# Side-chain changes in a nanobody directed at the toxin RelE

The target is the addiction module toxin RelE from Hyphomicrobiales.

Target sequence: MRAFKTKEFARTARKEGVAVDELRNVVKRTLGGKIDAELGAFLIKQRISQGKGGRRGAHRTIIVFNAKDRLVFVHLFGKSEKANLSTIEERAYKKAAKLIVGLTEDQVQALVHSREWIEIEDDGKEKGLSE

Starting nanobody, numbered sequentially along the chain: DVQLVESGGGLVQAGGSLRLSCAASGFTFSTYDMYWGRQAPGKGREWVSFIDDDGDDTAYASSVKGRFTISRDNAKNTLYLQMNNLKPEDTALYYCAKPRDPLAPLVSYSWGQGTQVTVSS

In silico complex, binder last:
Amino acid sequence: MRAFKTKEFARTARKEGVAVDELRNVVKRTLGGKIDAELGAFLIKQRISQGKGGRRGAHRTIIVFNAKDRLVFVHLFGKSEKANLSTIEERAYKKAAKLIVGLTEDQVQALVHSREWIEIEDDGKEKGLSE
Amino acid sequence: DVQLVESGGGLVQAGGSLRLSCAASGFTFSTYDMYWGRQAPGKGREWVSFIDDDGDDTAYASSVKGRFTISRDNAKNTLYLQMNNLKPEDTALYYCAKPRDPLAPLVSYSWGQGTQVTVSS
């Protein structure tokens, strides 16, 4: 299973202060079958926990998830934002999700090479460093 | 060079109708999903309607569903919005939009200058 975030998701995650380790936790929960909401057409909505107890605002994210293939973070709601897609937004993401789950390995590699997608690797260690 | 040119706006009384057109050029229109959006004075942009590339699938904002109809003519590279039973709250600049990346449909768009719709009470 490979996990990715889009370039735009990554930009928003930096702006919102969402660390990559929080995304890894979402991947682990999702692979473990803990899905907060299924929206259909390979779309799911998941919480991103910010840590310790008490009242905390959790970010929410839209993910394209195909359990046999790939997981892609595609949208990050703001912390105080109502975390619902409009009917039009949902239709747009469902169309994109069908394209995303249909991509070949070569097409995925091209997206990573062009930096339109950023791979989220296991925190065992990465090569999150540039060369 | 992508161009989207909206037309058909104007001043209309509440309860009236208008038909907007969007002439598209510079890309293969028939392969793209298309959108209508609007921006009212002092408000952010909102999406109004969606139509897929062959016209079989449509969606609408709840505020316009049942009153507005999106359509397309791929032979003429033209997108349409039929607006019926118009209300003052429909007053806005209306624009058509083409996604730049079908894998990221809500991130970046090409859009035209828009056409003004003003609904008087």

Every structure and every shift in binding described here is a computed prediction rather than a measurement.

## 1. D33→W and L103→V

Assuming the binder acquires D33→W in CDR1 and L103→V in CDR3, the complex is predicted to be far less stable. In the parent sequence, binder D33 forms a salt bridge with target K95, and binder L103 rests against target L99 and L111. Tryptophan removes the charge, while valine shortens the hydrophobic reach. The candidate cannot be placed reliably on the target, and neither change can be singled out. Both are discarded.

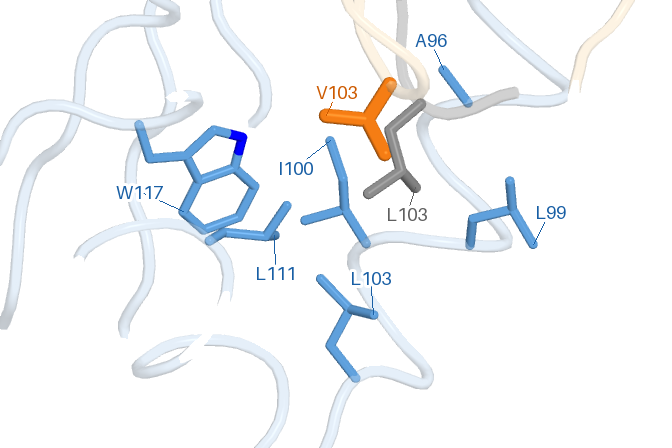
Binder L103→V, with the old side chain in gray, the new one in orange, and target residues including L99, I100 and L111 in blue. Each close-up shows one of several predicted models, with close polar atoms joined by dashes; the text counts only contacts that most of the models share.

## 2. D101→S and V107→G

With D101→S and V107→G, both in CDR3, the binder's predicted grip loosens. Serine removes a negative charge near target E116 but makes no lasting contact. Binder V107 lies against target E8, which glycine only grazes. The lost packing may outweigh any relief from repulsion, although the effects are not separated. The parent sequence stands.

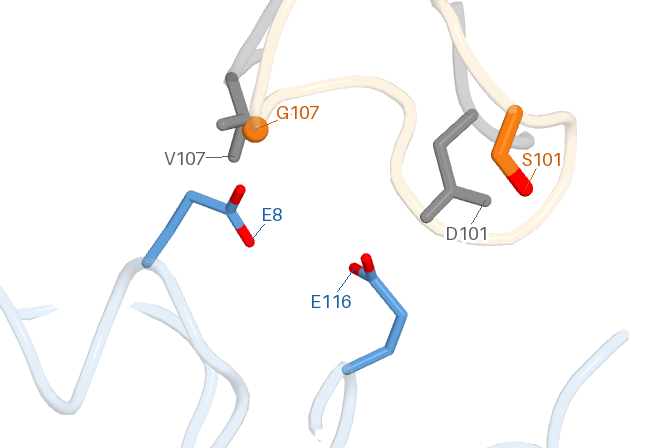
Binder V107→G and D101→S with target E8 and E116.

## 3. D33→E and P105→G

Comparing D33→E in CDR1 and P105→G in CDR3 with the parent sequence, predicted binding strongly favors the parent, which is kept. Binder E33 still touches target K95, but without the salt bridge. Glycine gives up proline's contacts with A92 and A96 on a target helix, and probably makes the loop more flexible.

The binder also shifts. Its L106 trades target E89 for I100 and its V107 reaches target Y93, while its L103 leaves target L99 and its T58 backbone loses a hydrogen bond to target R91.

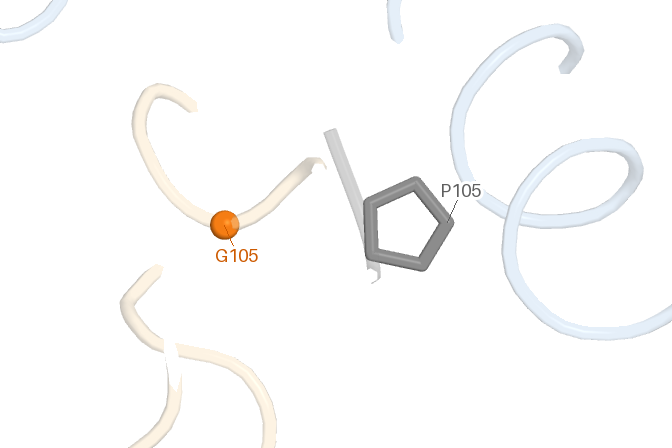
Binder P105→G, with the old binder laid onto the new pose and no target residue near enough to draw.

## 4. Y35→V, D57→E and L106→F

If the binder takes on Y35→V, D57→E and L106→F, one in each CDR, the complex is expected to be much less stable. In the parent sequence, binder Y35 covers target I88 and A92, binder D57 pairs with target R91, and binder L106 meets target E89, A92 and Y93. All three side chains change size along the same helix, and no dependable arrangement emerges to show which matters most. None of the changes is kept.

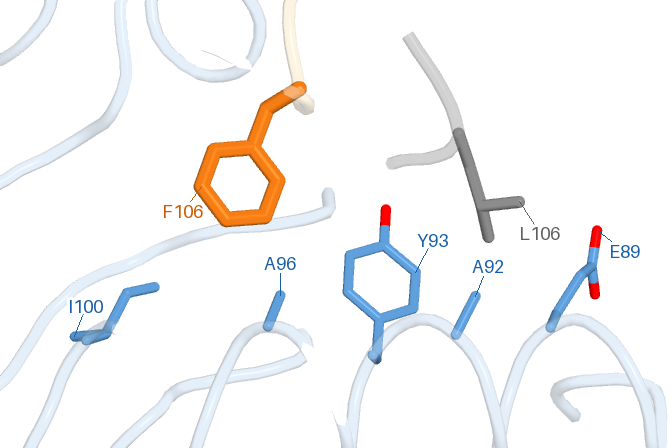
Binder L106→F, laid onto the earlier design's pose, near target E89, A92 and Y93.

## 5. Y35→W

The modelled grip of the Y35→W candidate loosens sharply, and the change is dropped. Binder Y35 sits against target I88 and A92, whereas the tryptophan version finds no convincing placement. Because this CDR1 change comes alone, it suggests that aromatic character is not enough: the larger ring may not fit beside the helix.

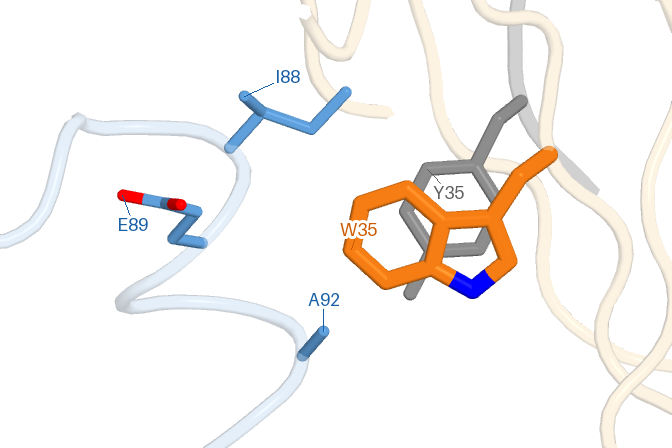
Binder Y35→W with target I88, E89 and A92.

## 6. Y35→L and F50→Y

Between the parent sequence and a candidate with Y35→L in CDR1 and F50→Y in CDR2, the predicted binding advantage goes to the parent. Binder Y50 keeps phenylalanine's contact with target R91 and adds I88 and A92. Binder L35, however, loses target A92 and scarcely reaches I88. Leucine plausibly leaves a gap that the added contacts do not offset. Neither change is retained.

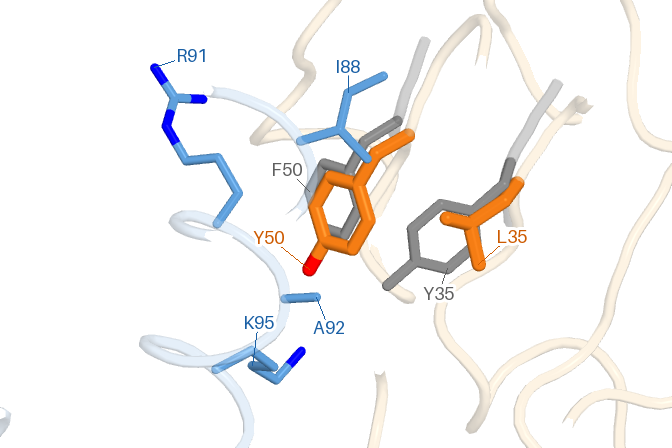
Binder F50→Y and Y35→L with target I88, R91, A92 and K95.

## 7. Y35→S and L106→T

Should the binder acquire Y35→S in CDR1 and L106→T in CDR3, the computed complex becomes far less stable. Small polar side chains replace larger ones that together cover target I88, E89, A92 and Y93. Lost hydrophobic packing is a likely cause, though there is no trustworthy bound structure to inspect. The parent sequence is unchanged.

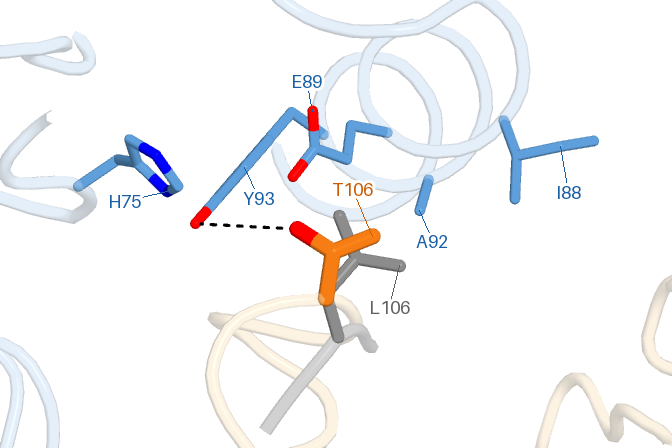
Binder L106→T near target H75, E89, A92 and Y93.

## 8. A104→H

The predicted grip of the A104→H candidate tightens. Alanine at this CDR3 position has no consistent partner, whereas histidine reaches T6 and W117 on the target's strands and hydrogen-bonds to W117. Binder L103 also gains contact with the target's own L103. The ring appears to fill unused space while supplying a polar partner. This candidate becomes the parent sequence.

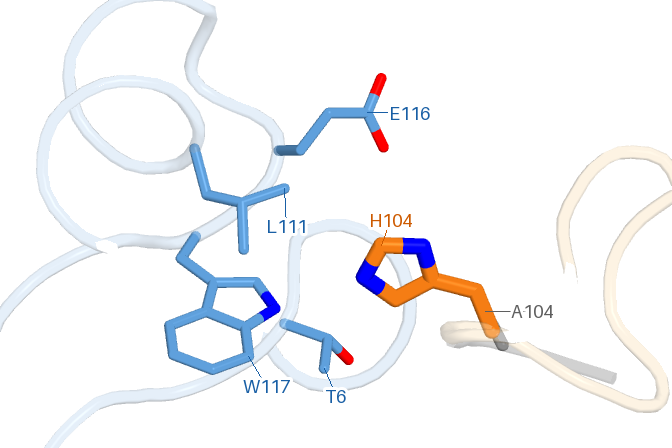
Binder A104→H with target T6, L111, E116 and W117.

## 9. V107→G

Setting V107→G in CDR3 against the new parent sequence gives the parent a large advantage in predicted binding. Valine's contact with target E8 nearly vanishes. Binder H104 no longer lies against target W117, and binder L106 leaves target A92, although binder D52 gains a salt bridge to target K95. In this sequence context, valine may help position its loop neighbors. The change is not adopted here.

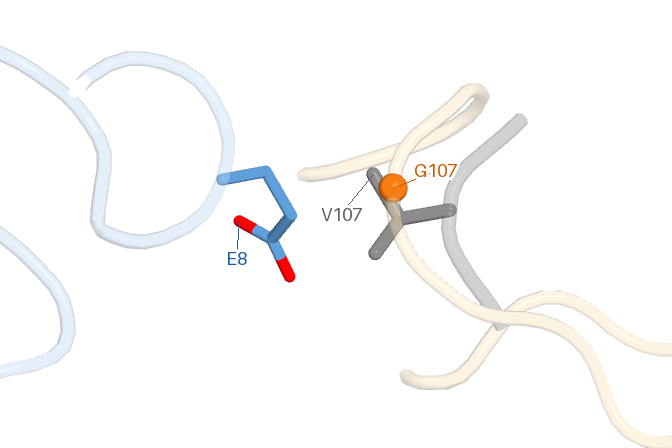
Binder V107→G beside target E8.

## 10. D33→P, D101→N and V107→G

Assuming the binder gains D33→P in CDR1 with D101→N and V107→G in CDR3, the complex is predicted to be more stable. Binder D101 has no stable contact in the parent sequence, but neutral asparagine hydrogen-bonds to target E116. Binder R100 gains a salt bridge with target E8, despite approaching the like-charged K7, and binder F50 exchanges target I88 for A92.

There are losses too. Proline forfeits the salt bridge to target K95, glycine only brushes target E8, and binder L103 and H104 lose their packing against target L103 and W117, respectively. The new polar contacts may compensate for a glycine that is costly alone, but no single change can take the credit. All three are carried forward.

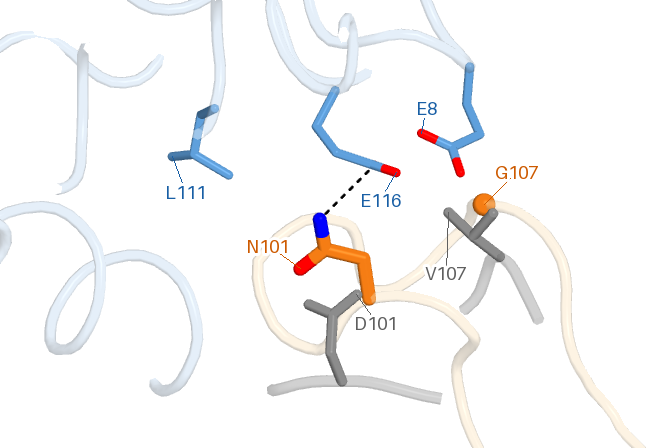
Binder D101→N and V107→G with target E8, L111 and E116.

## 11. R100→T and L106→F

With R100→T and L106→F in CDR3, the expected grip weakens. Threonine escapes the repulsion from target K7 but loses arginine's salt bridges to target E8 and E116. Phenylalanine keeps target E89 and Y93 and swaps H75 for A92, while binder P102 gains target L99. The missing charge pairs are a plausible cause, though not an isolated one. The parent sequence remains.

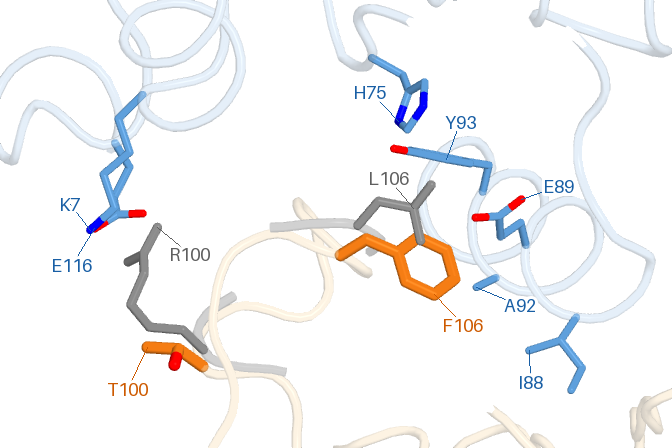
Binder L106→F and R100→T near target K7, H75, Y93 and E116.

## 12. Y35→H, P102→S and H104→F

Against a candidate bearing Y35→H in CDR1 and P102→S and H104→F in CDR3, the parent sequence leads widely in predicted binding and is kept. In the parent, binder Y35 contacts target I88 and A92, and binder P102 skims target A96 and L99. Binder H104 hydrogen-bonds to target E8 and W117, which a phenylalanine side chain cannot do. The candidate's placement is too uncertain to apportion the loss.

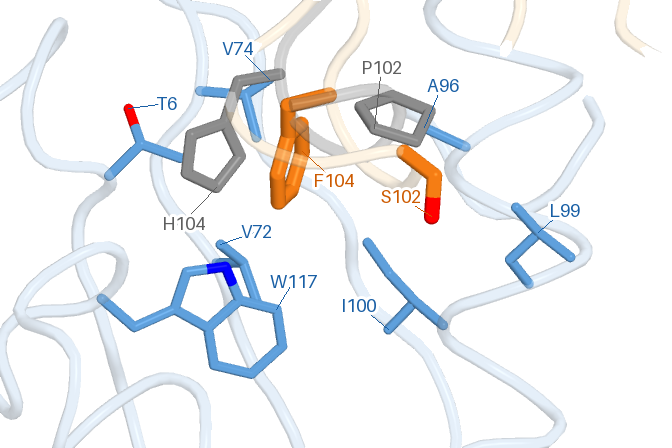
Binder H104→F and P102→S near target T6, A96, L99 and W117.

## 13. H104→D

If the binder receives H104→D in CDR3, the modelled complex is less stable. Histidine lies against target T6, E8 and E116 and hydrogen-bonds to E8 and W117, whereas aspartate merely touches E8. A short, negative side chain seems poorly suited to a site flanked by glutamates. Histidine stays.

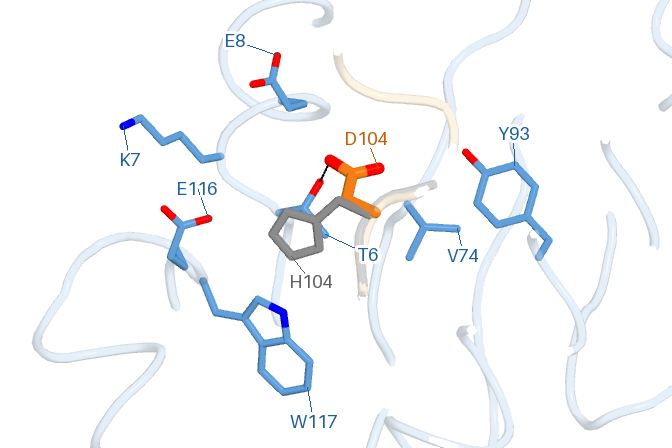
Binder H104→D near target T6, E8, E116 and W117.

## 14. R100→L, H104→N and L106→F

The computed grip slackens when CDR3 carries R100→L, H104→N and L106→F. Leucine loses the salt bridges to target E8 and E116. Asparagine preserves contact with target T6 and the hydrogen bond to E8, but not the bond to W117. Phenylalanine retains target H75 and Y93 and trades E89 for L85. A thinner polar network may explain the result, and the changes are set aside.

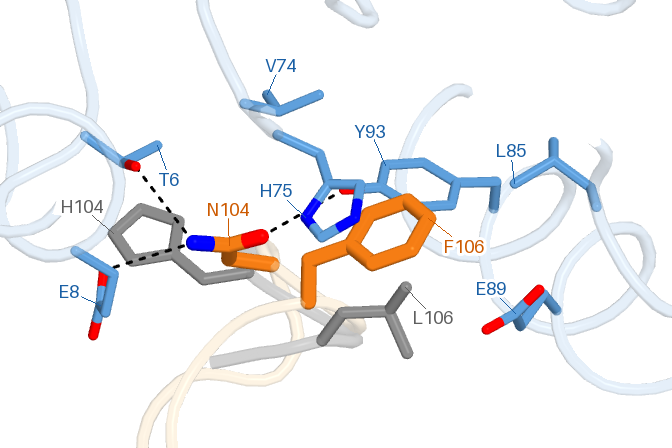
Binder H104→N and L106→F near target T6, E8, H75, L85 and Y93.

## 15. F50→W and L106→Y

Comparing F50→W in CDR2 and L106→Y in CDR3 with the parent sequence, the predicted binding advantage goes to the candidate. Tryptophan keeps target R91 and A92 and extends along the helix to I88 and K95, although binder D57 loses its packing against R91. Tyrosine leaves target E89 and Y93 to settle among E8, F9, T12, H75 and L76, hydrogen-bonding to the L76 backbone.

The broader ring at position 50 and the hydroxyl at 106 could both contribute, but neither change is tested alone. Both enter the parent sequence.

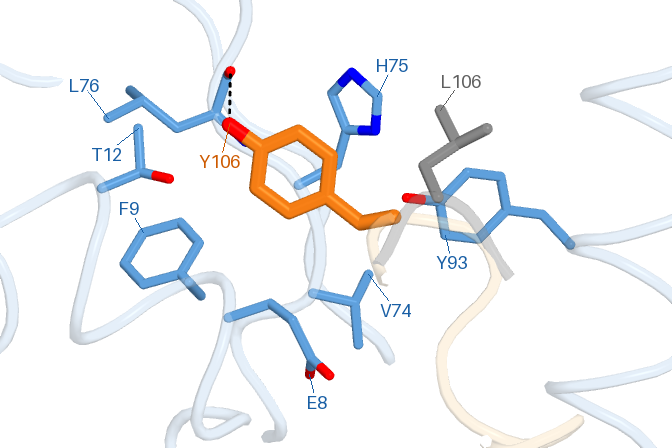
Binder L106→Y near target E8, F9, T12, H75 and L76.

## 16. W50→Q and H104→N

Assuming the binder acquires W50→Q in CDR2 and H104→N in CDR3, the complex is expected to be far less stable. Smaller amides replace the ring spanning target I88 to K95 and the ring lying by target T6, E8 and E116. Both patches probably suffer, but no reliable bound arrangement is available to confirm this. The parent sequence is retained.

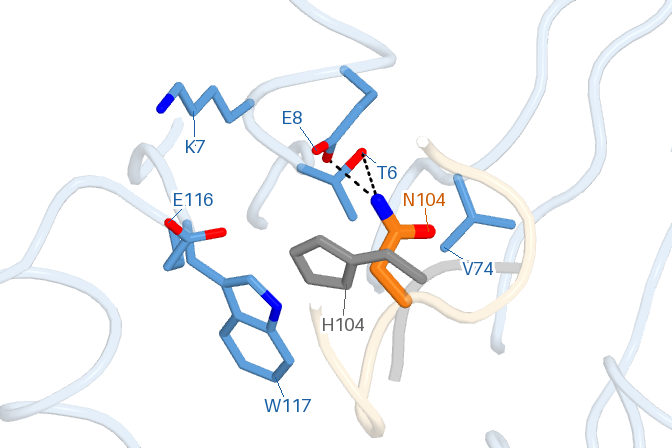
Binder H104→N near target T6, E8, E116 and W117.

## The resulting design and the target's preferences

Candidate 15 is the best overall, with predicted binding far better than that of the start. It carries D33→P, F50→W, D101→N, A104→H, L106→Y and V107→G.

Final sequence: DVQLVESGGGLVQAGGSLRLSCAASGFTFSTYPMYWGRQAPGKGREWVSWIDDDGDDTAYASSVKGRFTISRDNAKNTLYLQMNNLKPEDTALYYCAKPRNPLHPYGSYSWGQGTQVTVSS

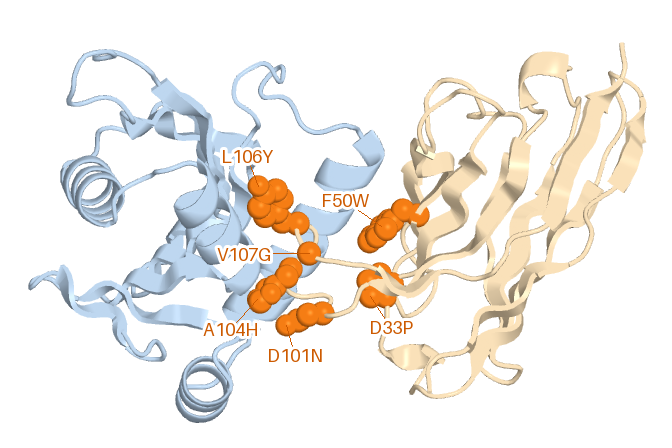
The whole final complex, with the target in pale blue, the binder in pale orange and the side chains that differ from the start as orange spheres.

Along the target helix bearing I88 to L99, the predictions favor hydrophobic packing bordered by acidic residues. Binder Y35, W47, W50 and A59 gather around target I88, binder P105 lies over target A92, Y93 and A96, and binder L103 meets target L99 and nearby L111. Binder D53 and D57 pair with target K95 and R91, respectively.

Around target E8, E116 and the neighboring strands, they favor positive charge and hydrogen bonding from CDR3: arginine at 100, asparagine at 101, histidine at 104 and tyrosine at 106. Of these, only histidine is supported by single changes.

They disfavor aspartate at binder position 104 and tryptophan at 35. Every other candidate that replaces binder Y35, R100, L103 or P105 also fares worse, though always with accompanying changes. Glycine at 107 is disfavored on its own, and appears in an improved candidate only when introduced together with P33 and N101.